An exposed stretch of β-strand poses a mixed chemical problem: its backbone offers hydrogen bonds in fixed directions, while its side chains set greasy, polar and charged groups next to one another. The site considered here, on NAD kinase (nadK) from Syntrophomonas wolfei subsp. wolfei, is built largely of such strands, and the binder is an antibody Fv. All structures and binding effects described are computed; none has been measured.

Target sequence: MKIILVNNRFKENTEKKAQEIAGQLSALNVEVIIDNGLDEPYAGTVDFIMVLGGDGTMLRAARRYGQRAIPVLGVNMGTVGFLSNIEINELAEYLPLILREEYSLEARMMLEVAVFQQQSLLTRVFCLNELLLRSNSPRMLSFALEISGQKLEPYRGDGLIVSTTTGSTAYSLSAGGPIADPQLDAFIVTPVASHIINKRPLVVSPEREISLHLLEEREAIIGIDGQIKMDFGAENRVLIKRAPHPLLMVNLKAKPFFTSIDRSLQRQ

Starting design: VH: QVQLQQWGAGLLKPSETLSLTCAVYGGSFSYYYWSWIRQPPGKGLEWIGEIYHSGSTNYNPSLKSRVTISVETSKNQFSLKLSSVTAADTAVYYCAREGFLEWSPYGMDVWGRGTLVTVSS VL: DIEMTQSPDSLAVSLGERATINCRSSQSVLYSSNNKNYLAWYQQNPGQPPKLLIYWASTRESGVPDRFSGSGSGTDFTLTISSLQAEDVAVYYCQQYYSTPRTFGQGTKVEIK

Predicted complex (target, then binder):
Amino acid sequence: MKIILVNNRFKENTEKKAQEIAGQLSALNVEVIIDNGLDEPYAGTVDFIMVLGGDGTMLRAARRYGQRAIPVLGVNMGTVGFLSNIEINELAEYLPLILREEYSLEARMMLEVAVFQQQSLLTRVFCLNELLLRSNSPRMLSFALEISGQKLEPYRGDGLIVSTTTGSTAYSLSAGGPIADPQLDAFIVTPVASHIINKRPLVVSPEREISLHLLEEREAIIGIDGQIKMDFGAENRVLIKRAPHPLLMVNLKAKPFFTSIDRSLQRQ
Amino acid sequence: QVQLQQWGAGLLKPSETLSLTCAVYGGSFSYYYWSWIRQPPGKGLEWIGEIYHSGSTNYNPSLKSRVTISVETSKNQFSLKLSSVTAADTAVYYCAREGFLEWSPYGMDVWGRGTLVTVSS
Amino acid sequence: DIEMTQSPDSLAVSLGERATINCRSSQSVLYSSNNKNYLAWYQQNPGQPPKLLIYWASTRESGVPDRFSGSGSGTDFTLTISSLQAEDVAVYYCQQYYSTPRTFGQGTKVEIK
């Protein structure tokens, strides 16, 4: 059995804990590959991915490995989040179940984001939460949104969020988007500080293709999961689709979504 | 190993339509751009256009009014039609795959052998 | 359109010596967000299709000998053959794939001196 162990190198206790867990797994004849975010993603075949840390570390793991249809377990290391399943102090209890593959999987839709220079593909990235288009200057953006070839009235404001249902509790929520059940597949399209009063959040079928481009020359950026930043200008276009594969999140311990929302909203 | 095999008529009269087909063997057709490139005898390379497996196309503006590239995904084939040919269209025509790695394109990594198309005067 | 200009048009180099080919683009082919230059080098032997040598300006394609190397960024690029061999006699093309239309340099013929 081969496992990728994903951690955040810049958090001292996660690096030390990752080495401890790797040692425990090696003693059980499990081959462990550590991904601390500094090297390229491991390219070889693996059976399981264990994420040590909060939602941010899970987002990076999803972008790197989510399209491989590999089970991904979130292990919380102290920061309360939406994407962890078990606590670090529970790992020894659940490790036998992990090794015997005695767990269920929850599918979470991902976005496929393709950035073009005019009609030339520059890159494709995947994300679990959202794509953000925003101004990179004091000036507002003027931009076009197309949904499956249907051109909406132009947008004007600070930007736009295209989110998964998993991402509905992230930046989309702060920008006024709805909370969505992460078991639903949908795009949530949320304007950021829209100057046009009738631009409301949209919930869109996951079968649609969403296209964005600027209508004026402005400095803008595309943000992915709040962690990747790409320059975006008047000659660029972005196409957003449902990714070919969902993230397969391991469920060892019941984590009721709706109870978690109430607790999180009270803390905000 | 991915291989490209191309065929079509090699001798045309002025005003006819050039028609070439390229078949893809030993690899995936999906998730690649497929290109046509030509080279007049003793001259350099000119990109004609490309097609994605979904049917989306990009054409060289210099040829756009006369060129059509299409796919037959069930056969792993793509084709070139160039209408209203003249002697200036005499060239070796290549099909090629645009390579894709680490979620980015990296140039044309697989080429067909080429087909000489001669347009008589 | 991004225009690609190679220099020289032809180059005669003694066996075992260094050959250097320059390529300039009229616009940058660097995508700053991923720090990749969308530039390739091809070798074309007589009667053969082009063969990919270098991609992303400096990465050798699988099976390409170590004597081939690429360098440069943005608009100025160089293909170097560190020790010319007899089989390296060919025409070499640079090509940008940053935008459409894809464009090639005019080619550089490399010969044995």

Binder residues carry H: or L: for the heavy or light chain, and target residues have no prefix. Numbering runs sequentially along each chain.

The starting design centres on the target segment from Gln119 to Arg124. H:Trp103 makes backbone hydrogen bonds with Thr123 and Arg124, H:Tyr33 and H:Phe100 cover Leu121, and L:Tyr31, L:Tyr38 and L:Tyr98 gather around Leu122. Each variant is compared with the baseline, the best design up to that point.

The first substitution, H:Y31E, replaces a CDR-H1 tyrosine that only grazes Arg124. With it applied, predicted binding is greatly enhanced, and this variant becomes the baseline. The glutamate also only grazes Arg124, while H:Ser104 gains a hydrogen bond to Thr123. An acid may suit the arginine's surroundings, or losing the ring may help, but the contacts do not explain so large a gain.

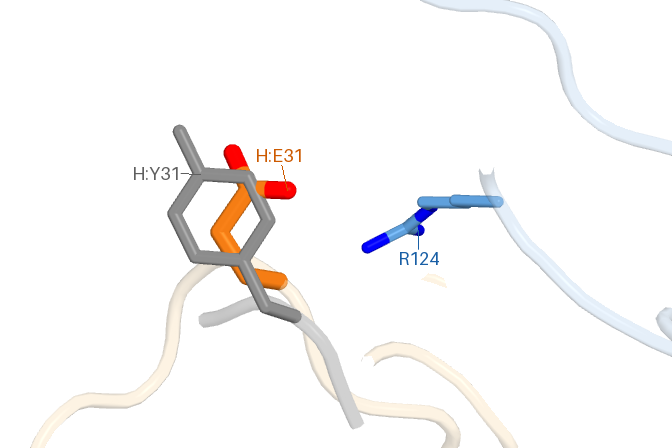
H:Y31E beside Arg124, with the old side chain gray, the new one orange and the target blue. Throughout, dashed lines are the polar contacts of just the one model drawn; some don't hold up in repeat predictions, and the text doesn't count them.

The next variant combines H:E31G, H:E50Y and L:R102Y. H:Glu31 brushes Arg124, H:Glu50 in CDR-H2 has no lasting contact, and L:Arg102 in CDR-L3 hydrogen-bonds to Ser120. Grafting these onto the baseline greatly loosens its modelled grip. The pose shifts: the glycine backbone bonds to Arg124, H:Tyr50 skims Phe116, Gln119 and Leu121, and L:Tyr102 finds no partner. New CDR-H2 bonds to Glu112 and Lys241 apparently cannot repay losses that include the Ser120 bond and the packing of H:Trp103 against Arg124 and Phe126.

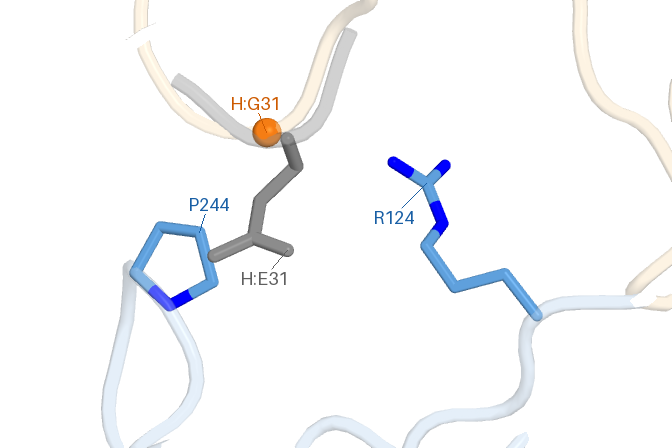
H:E31G near Arg124 and Pro244, with the old binder laid onto the new pose.

Another variant pairs H:E50Y with L:R102W, again replacing the unengaged glutamate and the arginine bonded to Ser120. The predicted effect is about neutral, and the baseline stands. Both new rings lightly touch Leu121, and the pose moves, again drawing H:Trp103 off Arg124 and Phe126. Fresh contacts from H:Ser30 to Pro244 and from H:Glu31 to Gln67 and Arg124 may compensate.

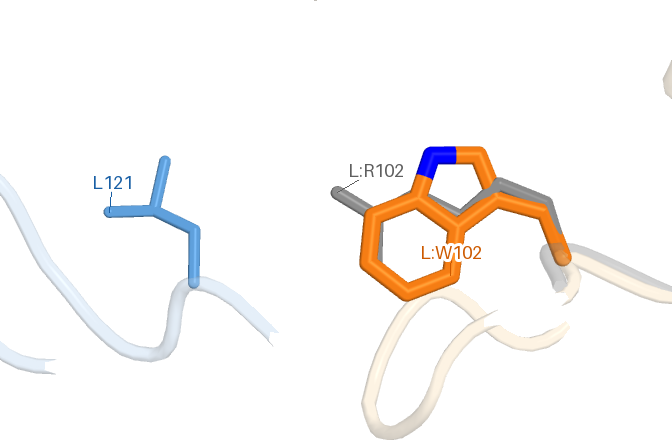
L:R102W near Leu121, with the old binder superimposed on the new pose.

H:E31G and H:S54Y replace the glutamate that brushes Arg124 and a CDR-H2 serine with no regular partner. With both applied, computed binding is reduced, and neither is kept. Neither new residue steadily engages the target, so the contacts leave the loss unexplained.

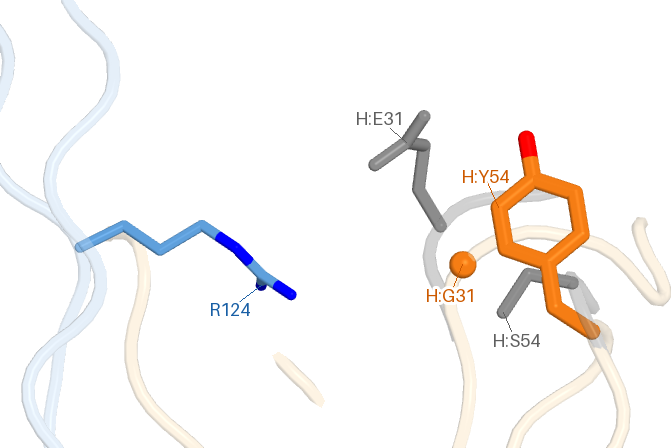
H:E31G and H:S54Y, shown with Arg124.

The set H:E31G, H:E50S and L:R102W revisits the glutamate near Arg124, the unengaged glutamate and the arginine on Ser120. Adding it to the baseline loosens the predicted hold. The tryptophan keeps a hydrogen bond to Ser120, the glycine backbone bonds to Arg124, and H:Ser50 stays free of the target. However, H:Ser104 loses its bonds to Thr123 and the Leu122 backbone, a possible cost that cannot be traced to any one substitution.

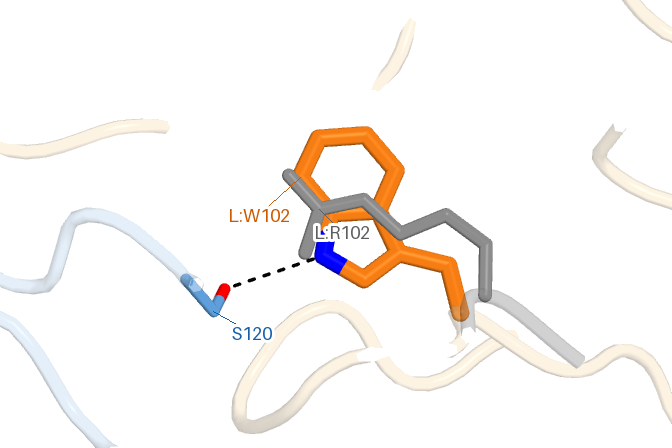
L:R102W beside Ser120.

H:N58Y changes a CDR-H2 asparagine bonded to the Gln119 backbone, and comes with H:E31G and H:E50Y at positions with little or no contact. The combination is computed to be strongly unfavorable and is set aside. H:Tyr58 rests against Gln119, and H:Tyr50 takes over the backbone bond, but H:Ser104 again loses both its hydrogen bonds. Fitting two rings beside Gln119 may disturb the fit further along the strand.

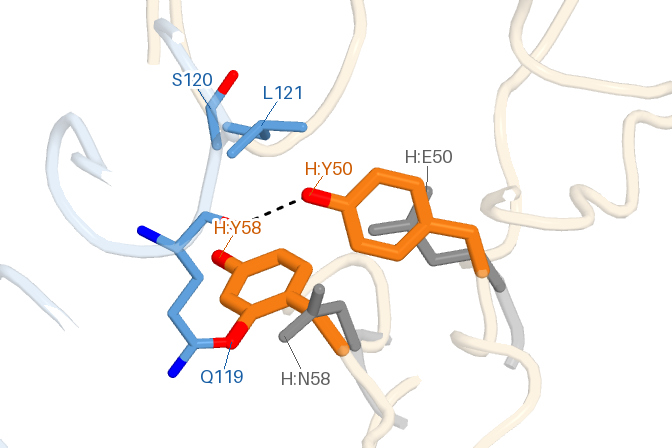
H:N58Y and H:E50Y with Gln119, Ser120 and Leu121.

H:S56D, H:E102H and L:N34F span three loops. In the baseline, H:Ser56 in CDR-H2 and H:Glu102 in CDR-H3 lack steady contacts, and L:Asn34 in CDR-L1 just reaches Thr123. With these applied, binding is predicted to be enhanced, and all three enter the baseline. H:His102 lies against Glu40 and hydrogen-bonds to it, L:Phe34 covers Thr123 and Met230, and H:Asp56 remains unengaged. Elsewhere, H:Trp103 trades Phe126 for Val125, and H:Ser104 gives up its bonds. A partner for the carboxylate and a ring against the methionine are both plausible sources of the gain.

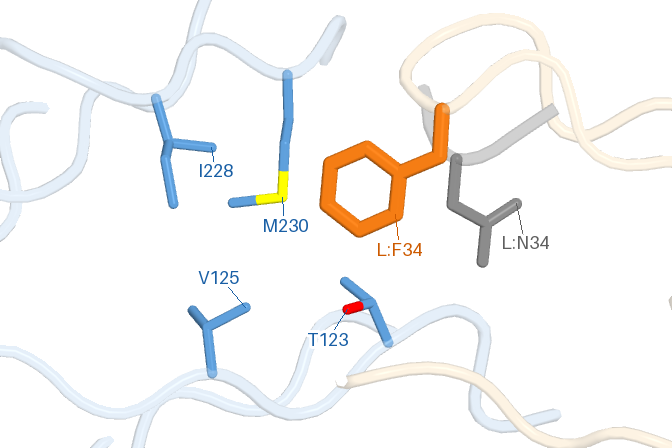
L:N34F among Thr123, Val125, Ile228 and Met230.

H:S104T and L:S99T each add a methyl group, one to a CDR-H3 serine now without a partner and one to a CDR-L3 serine grazing Ser120. Grafting them on probably loosens the modelled grip, so the baseline is retained. The threonines make only glancing contacts, H:Thr104 with Leu122 and Thr123, and L:Thr99 with Gln118 and Ser120. Neighboring L:Thr100 comes away from Ser120, perhaps because the added branch crowds its loop.

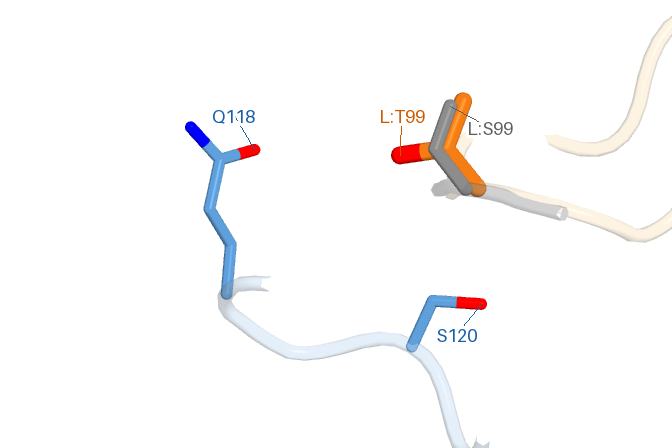
L:S99T near Gln118 and Ser120.

H:H102E restores the original glutamate in place of the histidine bonded to Glu40. The prediction is probably unfavorable, and the histidine stays. The glutamate still lies against Glu40, but the hydrogen bond gives way to a meeting of two negative charges. Repulsion is the likely penalty, although H:Glu31 also loses a backbone bond to Arg124.

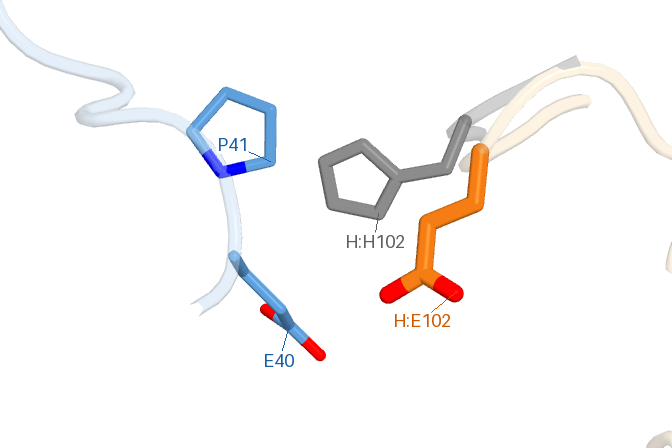
H:H102E beside Glu40 and Pro41.

L:F34Y adds a hydroxyl to the ring covering Thr123 and Met230, alongside H:S104T and L:S99T at the two scarcely engaged serines. With these applied, expected binding is roughly maintained, and the baseline does not change. L:Tyr34 and H:Thr104 both hydrogen-bond to Thr123, while L:Thr99 remains peripheral. The new bonds may be offset by lost packing, of the ring against Met230 and of H:Phe100 against Leu121 and Arg124.

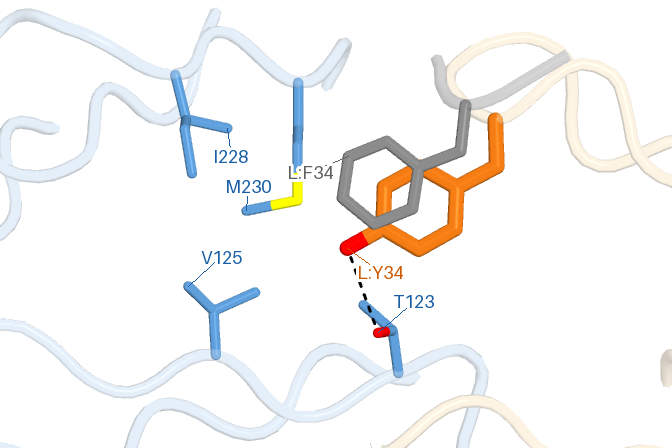
L:F34Y with Thr123, Val125, Ile228 and Met230.

H:E31G alone removes a glutamate that now sits near the like charge of Glu112 and bonds through its backbone to Arg124. Placing it on the baseline leaves the predicted grip about unchanged, and the glutamate is kept. Glycine merely brushes Arg124, so relief from repulsion may balance the lost bond. The result also suggests that the early gain owed more to removing tyrosine than to adding charge, though the background has since changed.

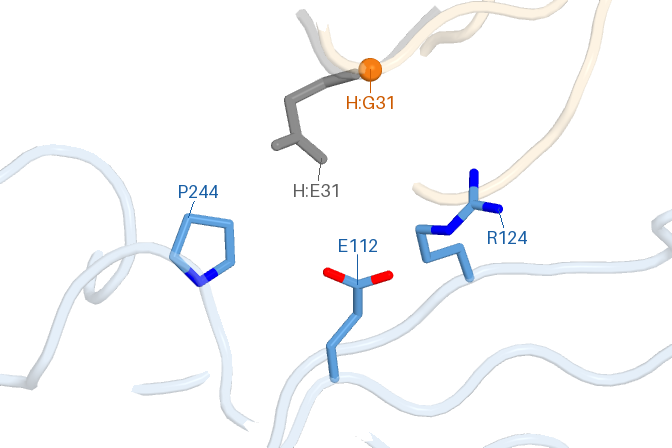
H:E31G with Glu112, Arg124 and Pro244.

H:H102Q, L:F34Y and L:T100V alter the histidine on Glu40, the phenylalanine on Thr123 and Met230, and a CDR-L3 threonine resting on Ser120. The computed effect is slightly favorable, making this the new baseline. Glutamine preserves the bond and packing with Glu40, and valine preserves the contact with Ser120. L:Tyr34 bonds to Thr123, this time without leaving Met230. Adding a bond while keeping the packing could explain the small gain, but no substitution is isolated.

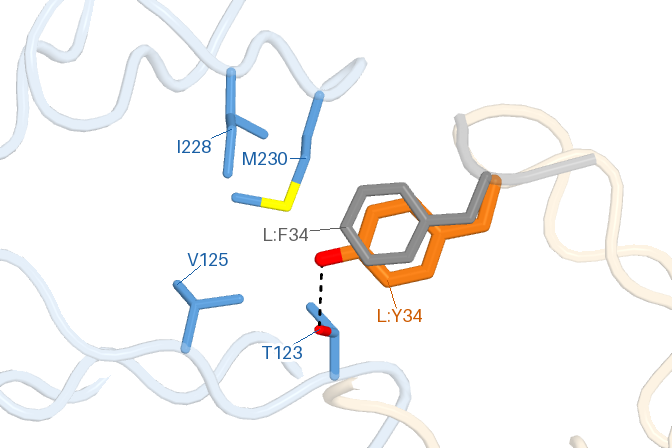
L:F34Y shown against Thr123, Val125, Ile228 and Met230.

H:S104T by itself replaces a serine that lightly touches Leu122. With it applied, modelled binding is essentially maintained, and the serine remains. Threonine bonds to Thr123, and H:Pro105 settles against Leu121 and Leu122, but CDR-H3 loses packing with Arg124, Glu40 and Arg64. The loop seems to exchange one set of contacts for another of similar worth.

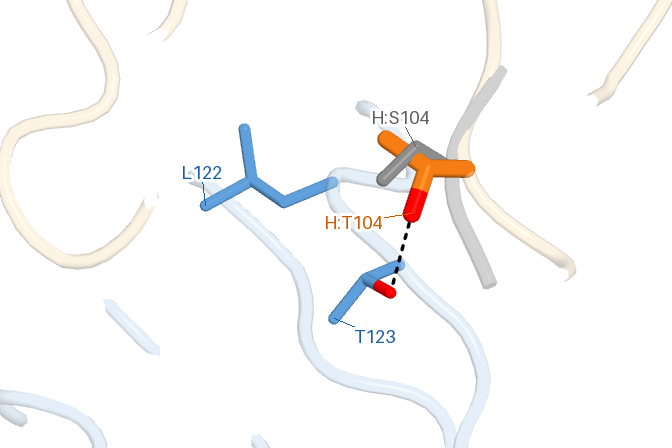
H:S104T beside Leu122 and Thr123.

H:F100L puts a smaller aliphatic side chain in place of the CDR-H3 ring lying across Leu121 and Arg124. Grafting it onto the baseline loosens the predicted grip, and it is not adopted. Leucine only skims both residues, and H:Asn58 loses its bond to Gln119. Although some contacts form elsewhere, the broad, flat ring apparently spans the leucine and arginine side chains better than a branched chain can.

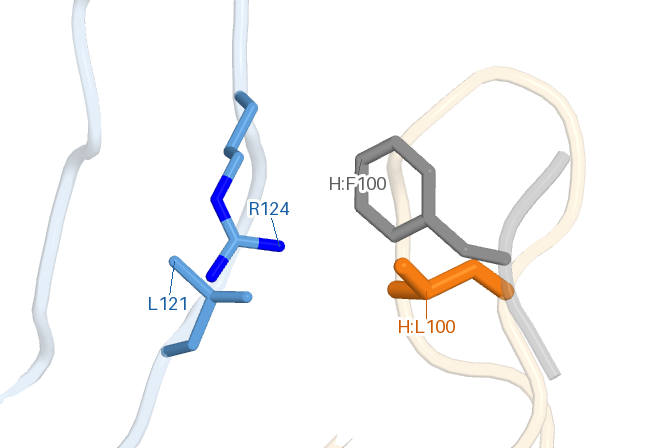
H:F100L beside Leu121 and Arg124.

The best design overall carries H:Y31E, H:S56D, H:E102Q, L:N34Y and L:T100V. It is predicted to bind far better than the start, with a confidently modelled interface.

Final design: VH: QVQLQQWGAGLLKPSETLSLTCAVYGGSFSEYYWSWIRQPPGKGLEWIGEIYHSGDTNYNPSLKSRVTISVETSKNQFSLKLSSVTAADTAVYYCAREGFLQWSPYGMDVWGRGTLVTVSS VL: DIEMTQSPDSLAVSLGERATINCRSSQSVLYSSYNKNYLAWYQQNPGQPPKLLIYWASTRESGVPDRFSGSGSGTDFTLTISSLQAEDVAVYYCQQYYSVPRTFGQGTKVEIK

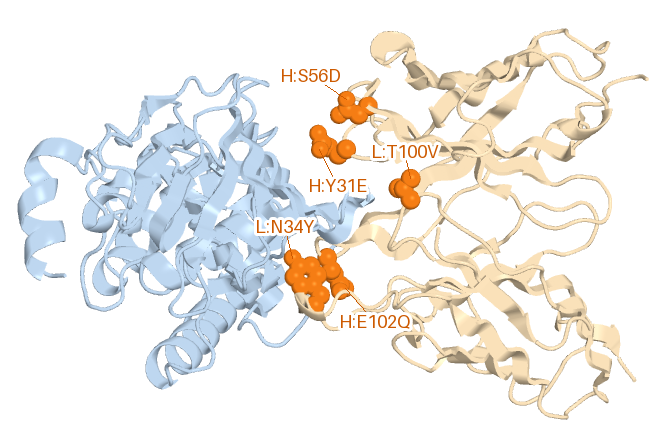
The whole final complex, with the target pale blue, the binder pale orange and the side chains that differ from the start as orange spheres.

The predictions favor a binder that hydrogen-bonds to the target's backbone and covers its side chains with aromatic rings. H:Trp103, H:Asn58 and L:Tyr38 supply the backbone bonds, H:Tyr33, H:Tyr52 and H:Phe100 attend to Leu121 and Arg124, and light-chain tyrosines surround Leu122. At the edges, the models prefer glutamine or histidine at H:102 facing Glu40, and an aromatic ring at L:34 over Thr123 and Met230. Ser120 is met by valine or threonine at L:100 and a hydrogen-bond donor at L:102, where no variant replacing arginine improves on its baseline. Glutamate serves at H:31, as does glycine in the one background where it is tested alone. The features to avoid are tyrosine at H:31, leucine at H:100, probably an acid at H:102, and combinations that add rings to CDR-H2, which are at best neutral. A new hydrogen bond appears worthwhile chiefly when the packing around it survives.